Side chains at the interface of a minibinder and an LprI-like domain

The starting design is an 82-residue minibinder that lays its β-strands against a largely helical surface of its target, a lysozyme inhibitor LprI-like N-terminal domain-containing protein from an unclassified Sphingomonas. Every structure here is computed, and every binding outcome is inferred from those structures without measurement.

Target sequence: MLIAGGLGSAPVAAGAQQDVTTGFSRAYQACIIYGETHNTIAIPQSECDARELRAQDARLNTAYKAVVARLSPARKADLRTDERNWILARDHKCAKLPDPDLTTECKINETIKRTAYLRRYK

Starting binder: SDEELEKAIEKVKKLAEKFVKKVGPEKIPNGMKLKYNNINGYDVDARLYKGKKPTEVYVKLPVFKGDELKSIVIFKIDLKKQ

Structure prediction before any mutation:
Amino acid sequence: MLIAGGLGSAPVAAGAQQDVTTGFSRAYQACIIYGETHNTIAIPQSECDARELRAQDARLNTAYKAVVARLSPARKADLRTDERNWILARDHKCAKLPDPDLTTECKINETIKRTAYLRRYK
Amino acid sequence: SDEELEKAIEKVKKLAEKFVKKVGPEKIPNGMKLKYNNINGYDVDARLYKGKKPTEVYVKLPVFKGDELKSIVIFKIDLKKQ
Repeated sequence: MLIAGGLGSAPVAAGAQQDVTTGFSRAYQACIIYGETHNTIAIPQSECDARELRAQDARLNTAYKAVVARLSPARKADLRTDERNWILARDHKCAKLPDPDLTTECKINETIKRTAYLRRYK
Repeated sequence: SDEELEKAIEKVKKLAEKFVKKVGPEKIPNGMKLKYNNINGYDVDARLYKGKKPTEVYVKLPVFKGDELKSIVIFKIDLKKQ
């Protein structure tokens, strides 16, 4: 059973306007809701997903760089290997789903979870 | 709360399973939409996808509280054992 419901909540920061409770960006939520309800200039949900995956990849990269900046050389090397392996595992797992929409949303979920993990990395 | 969210997700999973069992997975068109409103205070715009086997359906559950997207759950229903 594939369950991609990991709620990778980031720690709440001052100015709690971020998507801290769900991990999804406000732009993604607006994109999905607008496409469902307004139907005037339709942005397909696949485009909402593509935009969100790009945003979540950027947040992951930021979290990764922040951890790397504070690690010893040996721990940097270990984390780099782990991150590369994690990316391959995410892509492999999500590629098994029968529809491109599901694949992209699987990657969004996994990426949010990984970013949360990196933000708590010791 | 996370507990209420989990309960809502479980309720919707059961409803989706009942629907798939009643209709038959082979008769469900790819991308079919189902709306489940006010399940423990959550709204779910479910979407169903054909799996690789004729007895499989994948279900996507974007779960909303008002305008806030709380979770997207993806799971498989396979009726070949039923």

On one side, binder Leu69 and Ile72 rest on target Phe24 and Tyr28, and their backbones hydrogen-bond to target Gln29 and Asn109, respectively. Binder Phe64 and Asp67 lie against target Ile33. On the other side, binder Tyr49, Tyr58, Lys60 and Ile74 surround target Leu102, with Lys60 forming a salt bridge to target Glu105. Substitutions are always in the binder and are made on the running best, initially this design.

1. When Tyr58→Val + Leu69→Ile is introduced, the predicted complex is much weaker. Tyr58 in strand 3 covers target Leu97, Pro98 and Leu102, while Leu69 in strand 4 covers target Phe24, Tyr28 and Gln29. The variant cannot be placed reliably. Valine's shorter reach and isoleucine's branching near the backbone could each spoil the fit.

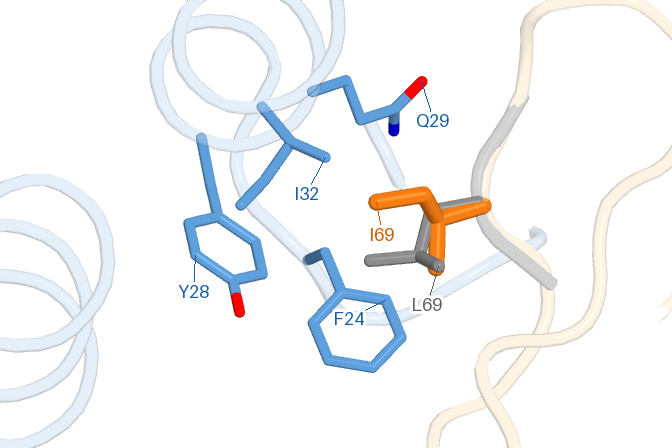
Leu69→Ile beside target Phe24, Tyr28, Gln29 and Ile32, with the old side chain gray, the new one orange and target residues blue. In every panel, a dashed line is a polar contact in that particular model; the description keeps to bonds found in a majority of the models.

2. The Asn30→Asp + Ile74→Ser variant is expected to bind far less tightly than the running best. Asn30, in a loop, only grazes target Asp99, but Ile74 in strand 4 sits among target Leu97, Leu102, Glu105 and Cys106. No dependable pose emerges. Serine probably leaves this largely nonpolar site underfilled, and aspartate may repel target Asp99.

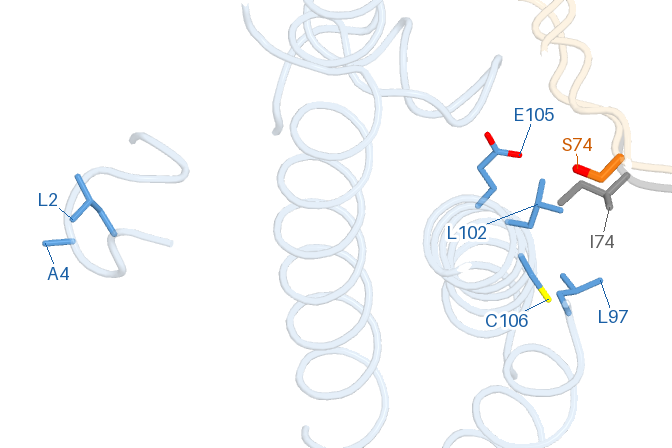
Ile74→Ser with target Leu97, Leu102, Glu105 and Cys106.

3. Checked in silico, Lys33→Asn + Ile74→Glu looks like a large downgrade. Lys33 in strand 1 hardly meets target Glu36, so suspicion falls on glutamate, which would put a negative charge among target leucines and beside target Glu105. The variant's position is too uncertain to confirm this.

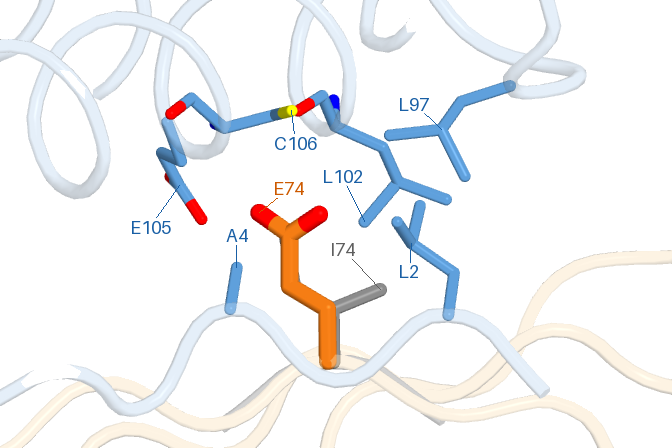
Ile74→Glu laid onto the earlier pose, near target Leu97, Leu102, Glu105 and Cys106.

4. With Glu68→Asn + Leu69→Thr, the modelled complex is weaker. Position 68 stays marginal. Threonine keeps the backbone bond to target Gln29 but exchanges target Tyr28 for Ile32, perhaps because it is too short to cover the ring. The binder shifts, gaining hydrogen bonds to target Gln45 and Asp101, while binder Lys60 leaves target Leu102.

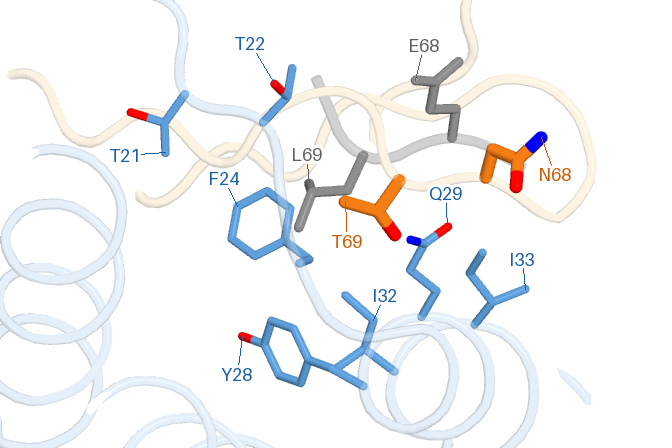
Leu69→Thr + Glu68→Asn near target Phe24, Tyr28, Gln29 and Ile32.

5. The Arg47→Gln + Pro62→Phe variant should, by prediction, bind more tightly than the running best. Neither original residue contacts the target consistently. Gln47 in strand 2 now hydrogen-bonds to target Gln45, and Phe62 in strand 3 lies against target Ile32 and Gln45. Amide pairing and newly buried nonpolar surface may both help. This pair is carried forward.

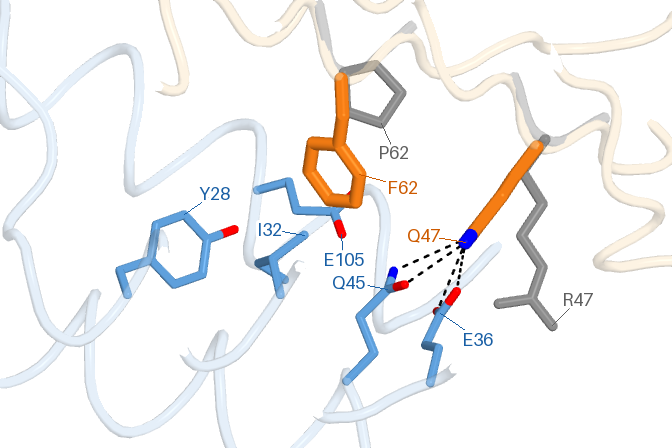
Pro62→Phe + Arg47→Gln with target Ile32 and Gln45.

6. Computationally, Tyr49→Val + Lys60→Glu is a steep step down. Valine in strand 2 retains tyrosine's contacts with target Asp99 and Leu102. Glutamate in strand 3, however, replaces the salt bridge to target Glu105 with a close pair of like charges, a likely penalty. It hydrogen-bonds to target Gln45, but binder Gln47 loses its own bond there.

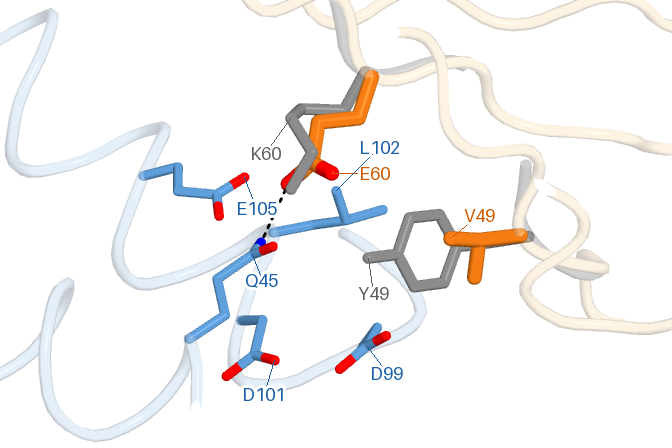
Lys60→Glu + Tyr49→Val near target Gln45, Asp99, Leu102 and Glu105.

7. When Phe62→Leu + Lys70→Asn is introduced, the computed complex is far weaker. Leucine only skims target Ile32 and Gln45, where phenylalanine fits snugly, and position 70 remains peripheral. The binder moves, and its Leu69 stops packing against target Gln29. The broad ring seems useful, though this pair cannot isolate its effect.

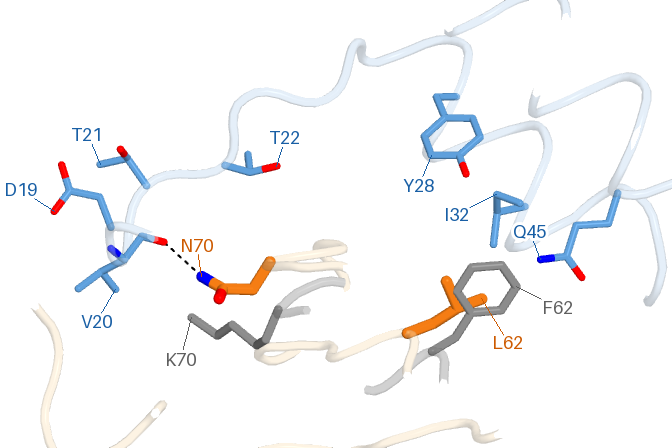
Phe62→Leu + Lys70→Asn near target Thr21, Thr22, Ile32 and Gln45.

8. The Glu26→Lys + Glu68→Gln variant is predicted to bind about as well as the running best. Loop position 26 has no lasting contact, and position 68 brushes target Gln29 with either side chain. A shifted pose adds contacts with target Asp101 and Glu105 without evident benefit. The running best stands.

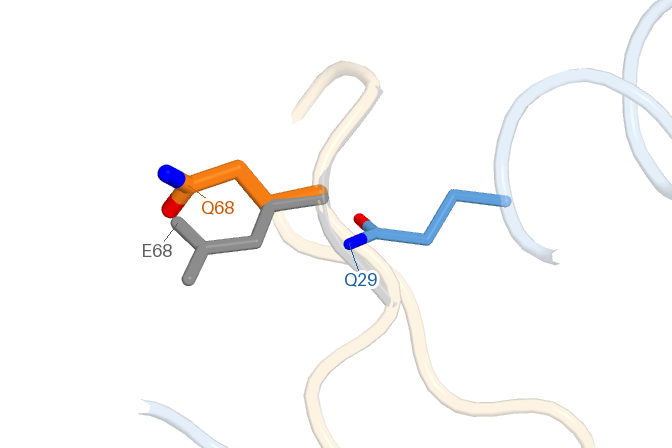
Glu68→Gln beside target Gln29, with the old binder laid onto the new pose.

9. In silico, Lys33→Val + Ile74→Phe looks like a major downgrade. In the running best, Lys33 forms a salt bridge with target Glu36, which valine cannot make. Phenylalanine is nonpolar like isoleucine but may be too bulky for the site between target Leu97, Leu102 and Cys106. Without a trustworthy pose, both explanations remain tentative.

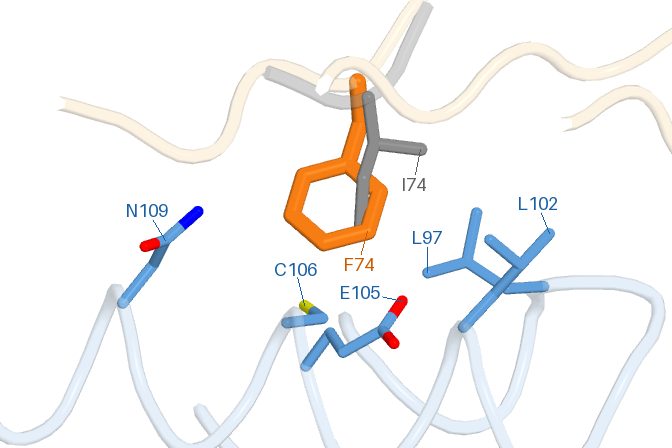
Ile74→Phe laid onto the earlier pose, among target Leu97, Leu102, Glu105 and Cys106.

10. Introducing Gln47→Asn + Leu69→Phe weakens the predicted complex. The shorter asparagine loses the hydrogen bond to target Gln45. Phenylalanine keeps leucine's packing partners but loses the backbone bond to target Gln29. The binder shifts, picking up target Val20 and Ile32 while its Ile74 leaves target Leu102, which suggests that the larger ring disturbs its seating.

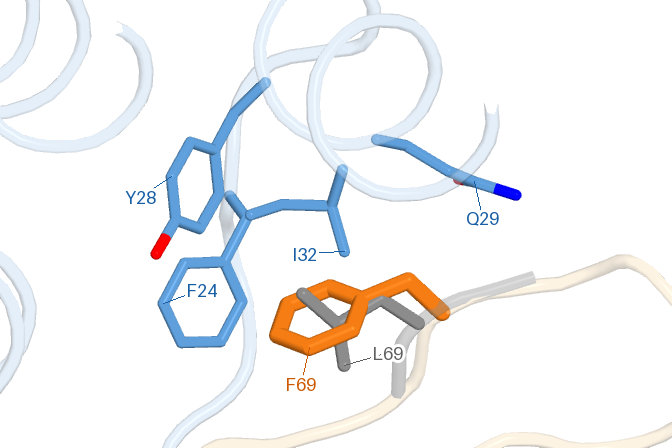
Leu69→Phe near target Phe24, Tyr28 and Gln29, with the old binder laid onto the new pose.

11. The Ile72→Ser + Ile74→Met variant should bind much less tightly than the running best, according to the model. Serine in strand 4 gives up target Tyr28 and the backbone bond to target Asn109, bonding instead to the backbone of target Thr21 as the binder moves. Methionine loses target Cys106. The two isoleucines probably supply a shape that these replacements lack.

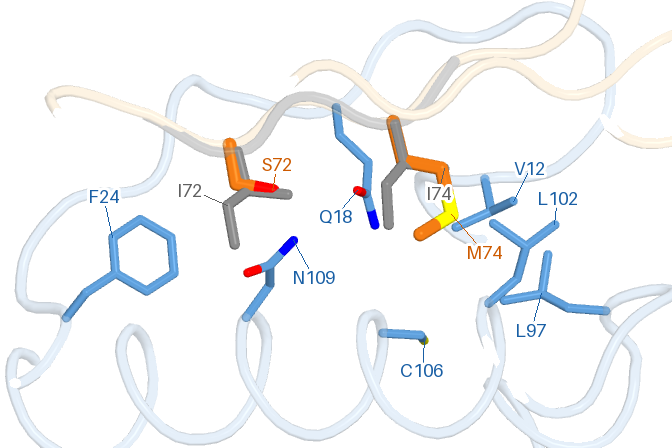
Ile74→Met + Ile72→Ser near target Phe24, Leu102, Cys106 and Asn109, with the old binder laid onto the new pose.

12. Checked by computation, Leu69→Gly + Lys70→Arg is a severe setback. Arginine is as peripheral as lysine, while glycine loses leucine's packing and the backbone bond to target Gln29. Binder Ile72 and Ile74 also leave target Tyr28 and Leu102, respectively, suggesting that Leu69 helps seat the whole strand.

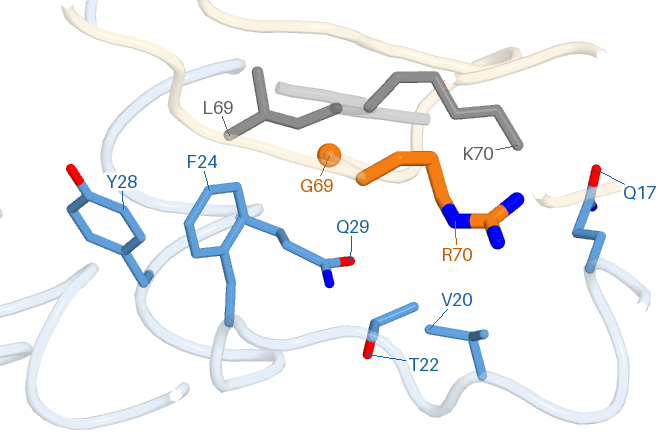
Leu69→Gly + Lys70→Arg near target Thr22, Phe24, Tyr28 and Gln29.

13. When Gln47→Arg + Leu69→Met is introduced, the modelled complex is weaker. Arginine forfeits the hydrogen bond to target Gln45. Methionine keeps all of leucine's contacts and adds target Ile32, so its local contacts do not explain the decline. The binder shifts, however, and despite new bonds from its Tyr49, its Ile72 loses the bond to target Asn109 and its Ile74 leaves target Leu97.

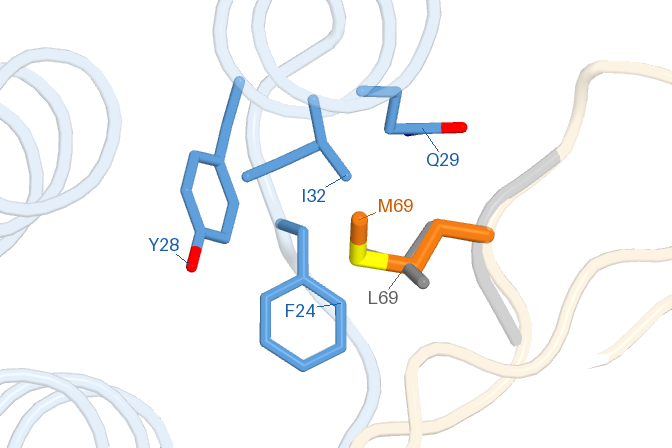
Leu69→Met near target Phe24, Tyr28, Gln29 and Ile32, with the old binder laid onto the new pose.

14. The Tyr58→Glu + Leu69→His variant is expected to bind far more weakly than the running best. No credible pose is found. Glutamate would bring charge to target Leu97 and Pro98, and histidine a polar ring to target Phe24 and Tyr28, plausibly a mismatch at both nonpolar patches.

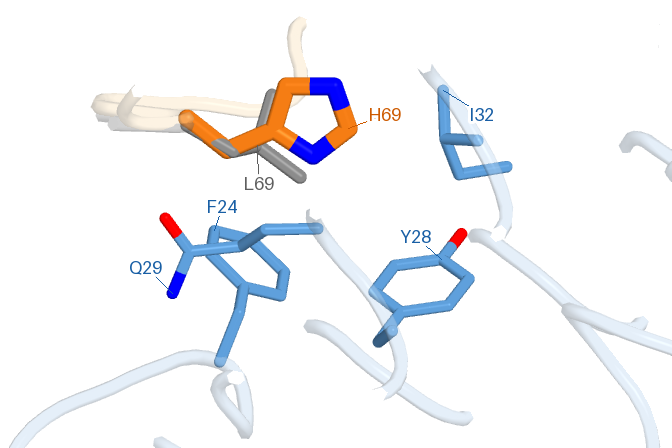
Leu69→His laid onto the earlier pose, near target Phe24, Tyr28 and Gln29.

15. In silico, Tyr58→Ala + Leu69→Ala looks like a large downgrade. Ala58 keeps target Pro98 but loses Leu97. Ala69 packs only against target Phe24, although its backbone bond survives. In the shifted pose, binder Gln47 and Ile74 also lose contacts. Methyl groups seem too small to hold these patches together.

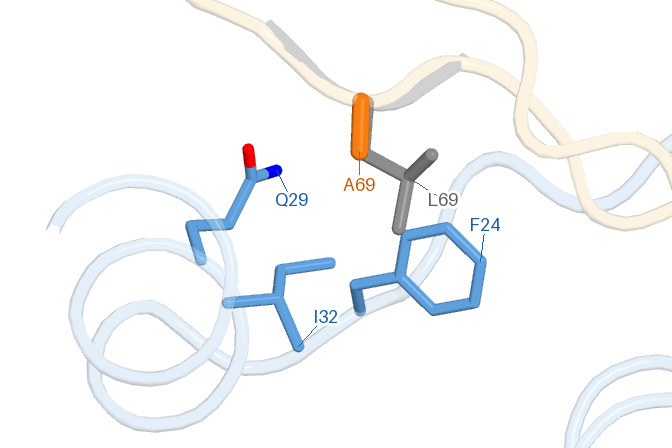
Leu69→Ala near target Phe24, Gln29 and Ile32, with the old binder laid onto the new pose.

16. With Tyr49→Val + Leu69→Val, the predicted complex is weaker. Val49 keeps tyrosine's partners and adds target Pro98. Val69, like threonine earlier, reaches target Ile32 and misses Tyr28, again suggesting a side chain too short. The pose shifts, separating binder Gln47 from target Gln45 and binder Phe62 from target Ile32.

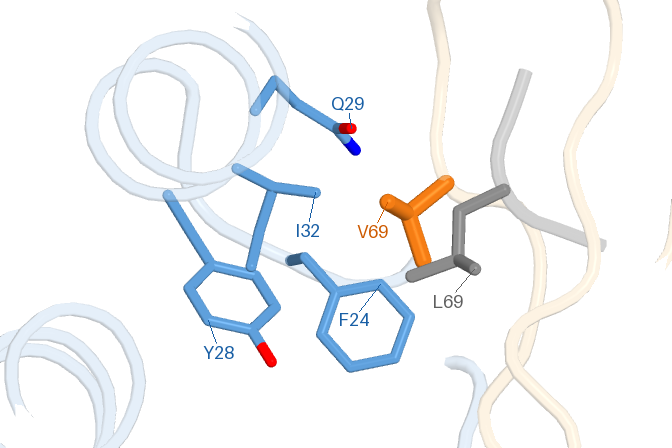
Leu69→Val with target Phe24, Tyr28, Gln29 and Ile32.

17. The Asn30→His + Asp67→Glu variant is predicted to bind more tightly than the running best. Both positions lie in loops. Histidine hydrogen-bonds to target Asp99, where asparagine has no stable contact. Glutamate, one methylene longer than aspartate, keeps target Ile33 and adds packing and a hydrogen bond to target Tyr34. Binder Phe64 also gains target Ile32. Extra reach may help at either position, and both substitutions are carried forward.

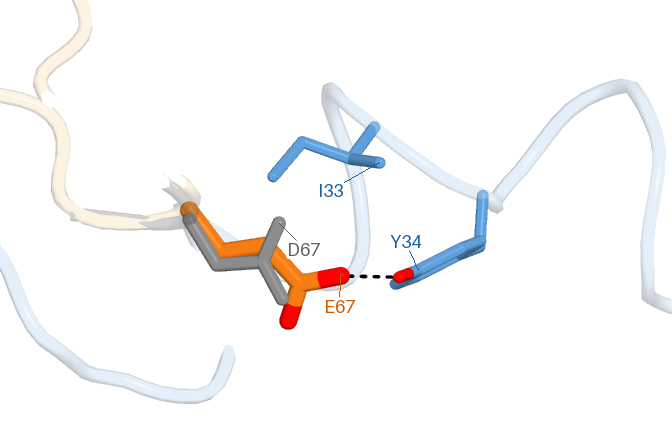
Asp67→Glu with target Ile33 and Tyr34.

18. Checked in silico, Lys60→Ser + Glu68→Gln looks like a wash. Serine gives up the salt bridge to target Glu105 and scarcely reaches target Leu102, while position 68 stays marginal. Binder Tyr58 and Phe62 gain target Leu102 and Tyr28, respectively, perhaps compensating. The salt bridge thus appears dispensable, which points to repulsion, more than a lost bridge, as glutamate's problem in trial 6. Neither substitution is kept.

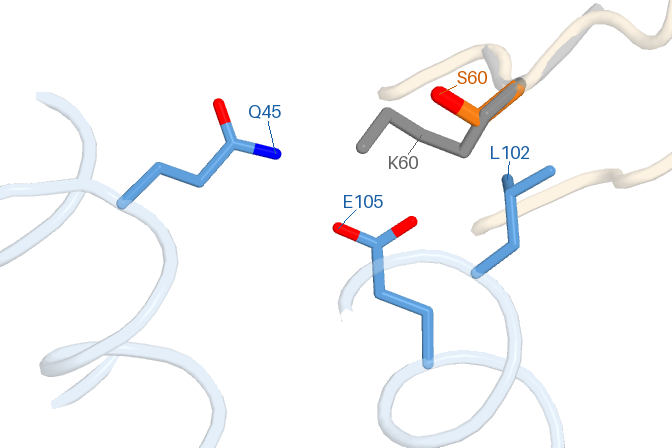
Lys60→Ser near target Gln45, Leu102 and Glu105.

The overall best is the design from trial 17, carrying Asn30→His + Arg47→Gln + Pro62→Phe + Asp67→Glu. It is predicted to bind far better than the start, with a confidently modelled interface.

Final binder: SDEELEKAIEKVKKLAEKFVKKVGPEKIPHGMKLKYNNINGYDVDAQLYKGKKPTEVYVKLFVFKGEELKSIVIFKIDLKKQ

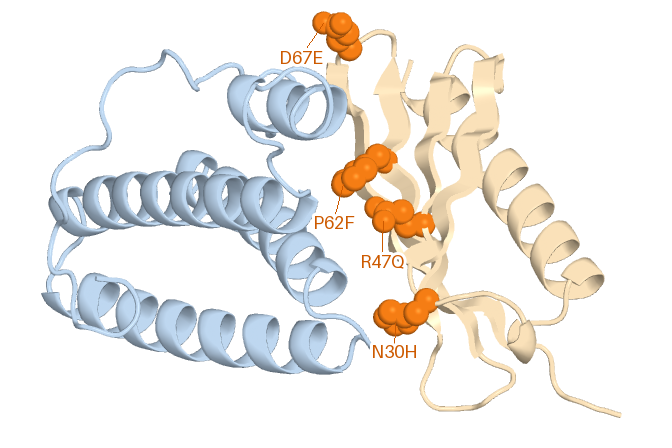
The final complex, with the target pale blue, the binder pale orange and side chains that differ from the start as orange spheres.

The predictions favor a binder that covers two nonpolar patches with well-fitted side chains. Binder Leu69 and Ile72 cover target Phe24 and Tyr28 and make backbone bonds to target Gln29 and Asn109. Binder Ile74, Tyr58 and Tyr49 cover the patch around target Leu97, Pro98 and Leu102. Aromatic rings at binder positions 62 and 64 extend the packing over target Ile32 and Ile33.

At the edges, the predictions favor hydrogen-bonding side chains with enough reach: binder His30 for target Asp99 and binder Glu67 for target Tyr34. Binder Gln47 also belongs to a favored pair, though its bond to target Gln45 is not a clear feature of the final model. Binder position 60 accepts lysine or serine, and positions 26 and 68 tolerate some change.

The predictions disfavor negative charge beside target Glu105 and small or polar residues on the nonpolar patches. Every variant that replaces binder Leu69 or Ile74 fares worse, even with another nonpolar residue, so shape appears to matter along with hydrophobicity. Because all substitutions come in pairs, these preferences at single positions remain inferences.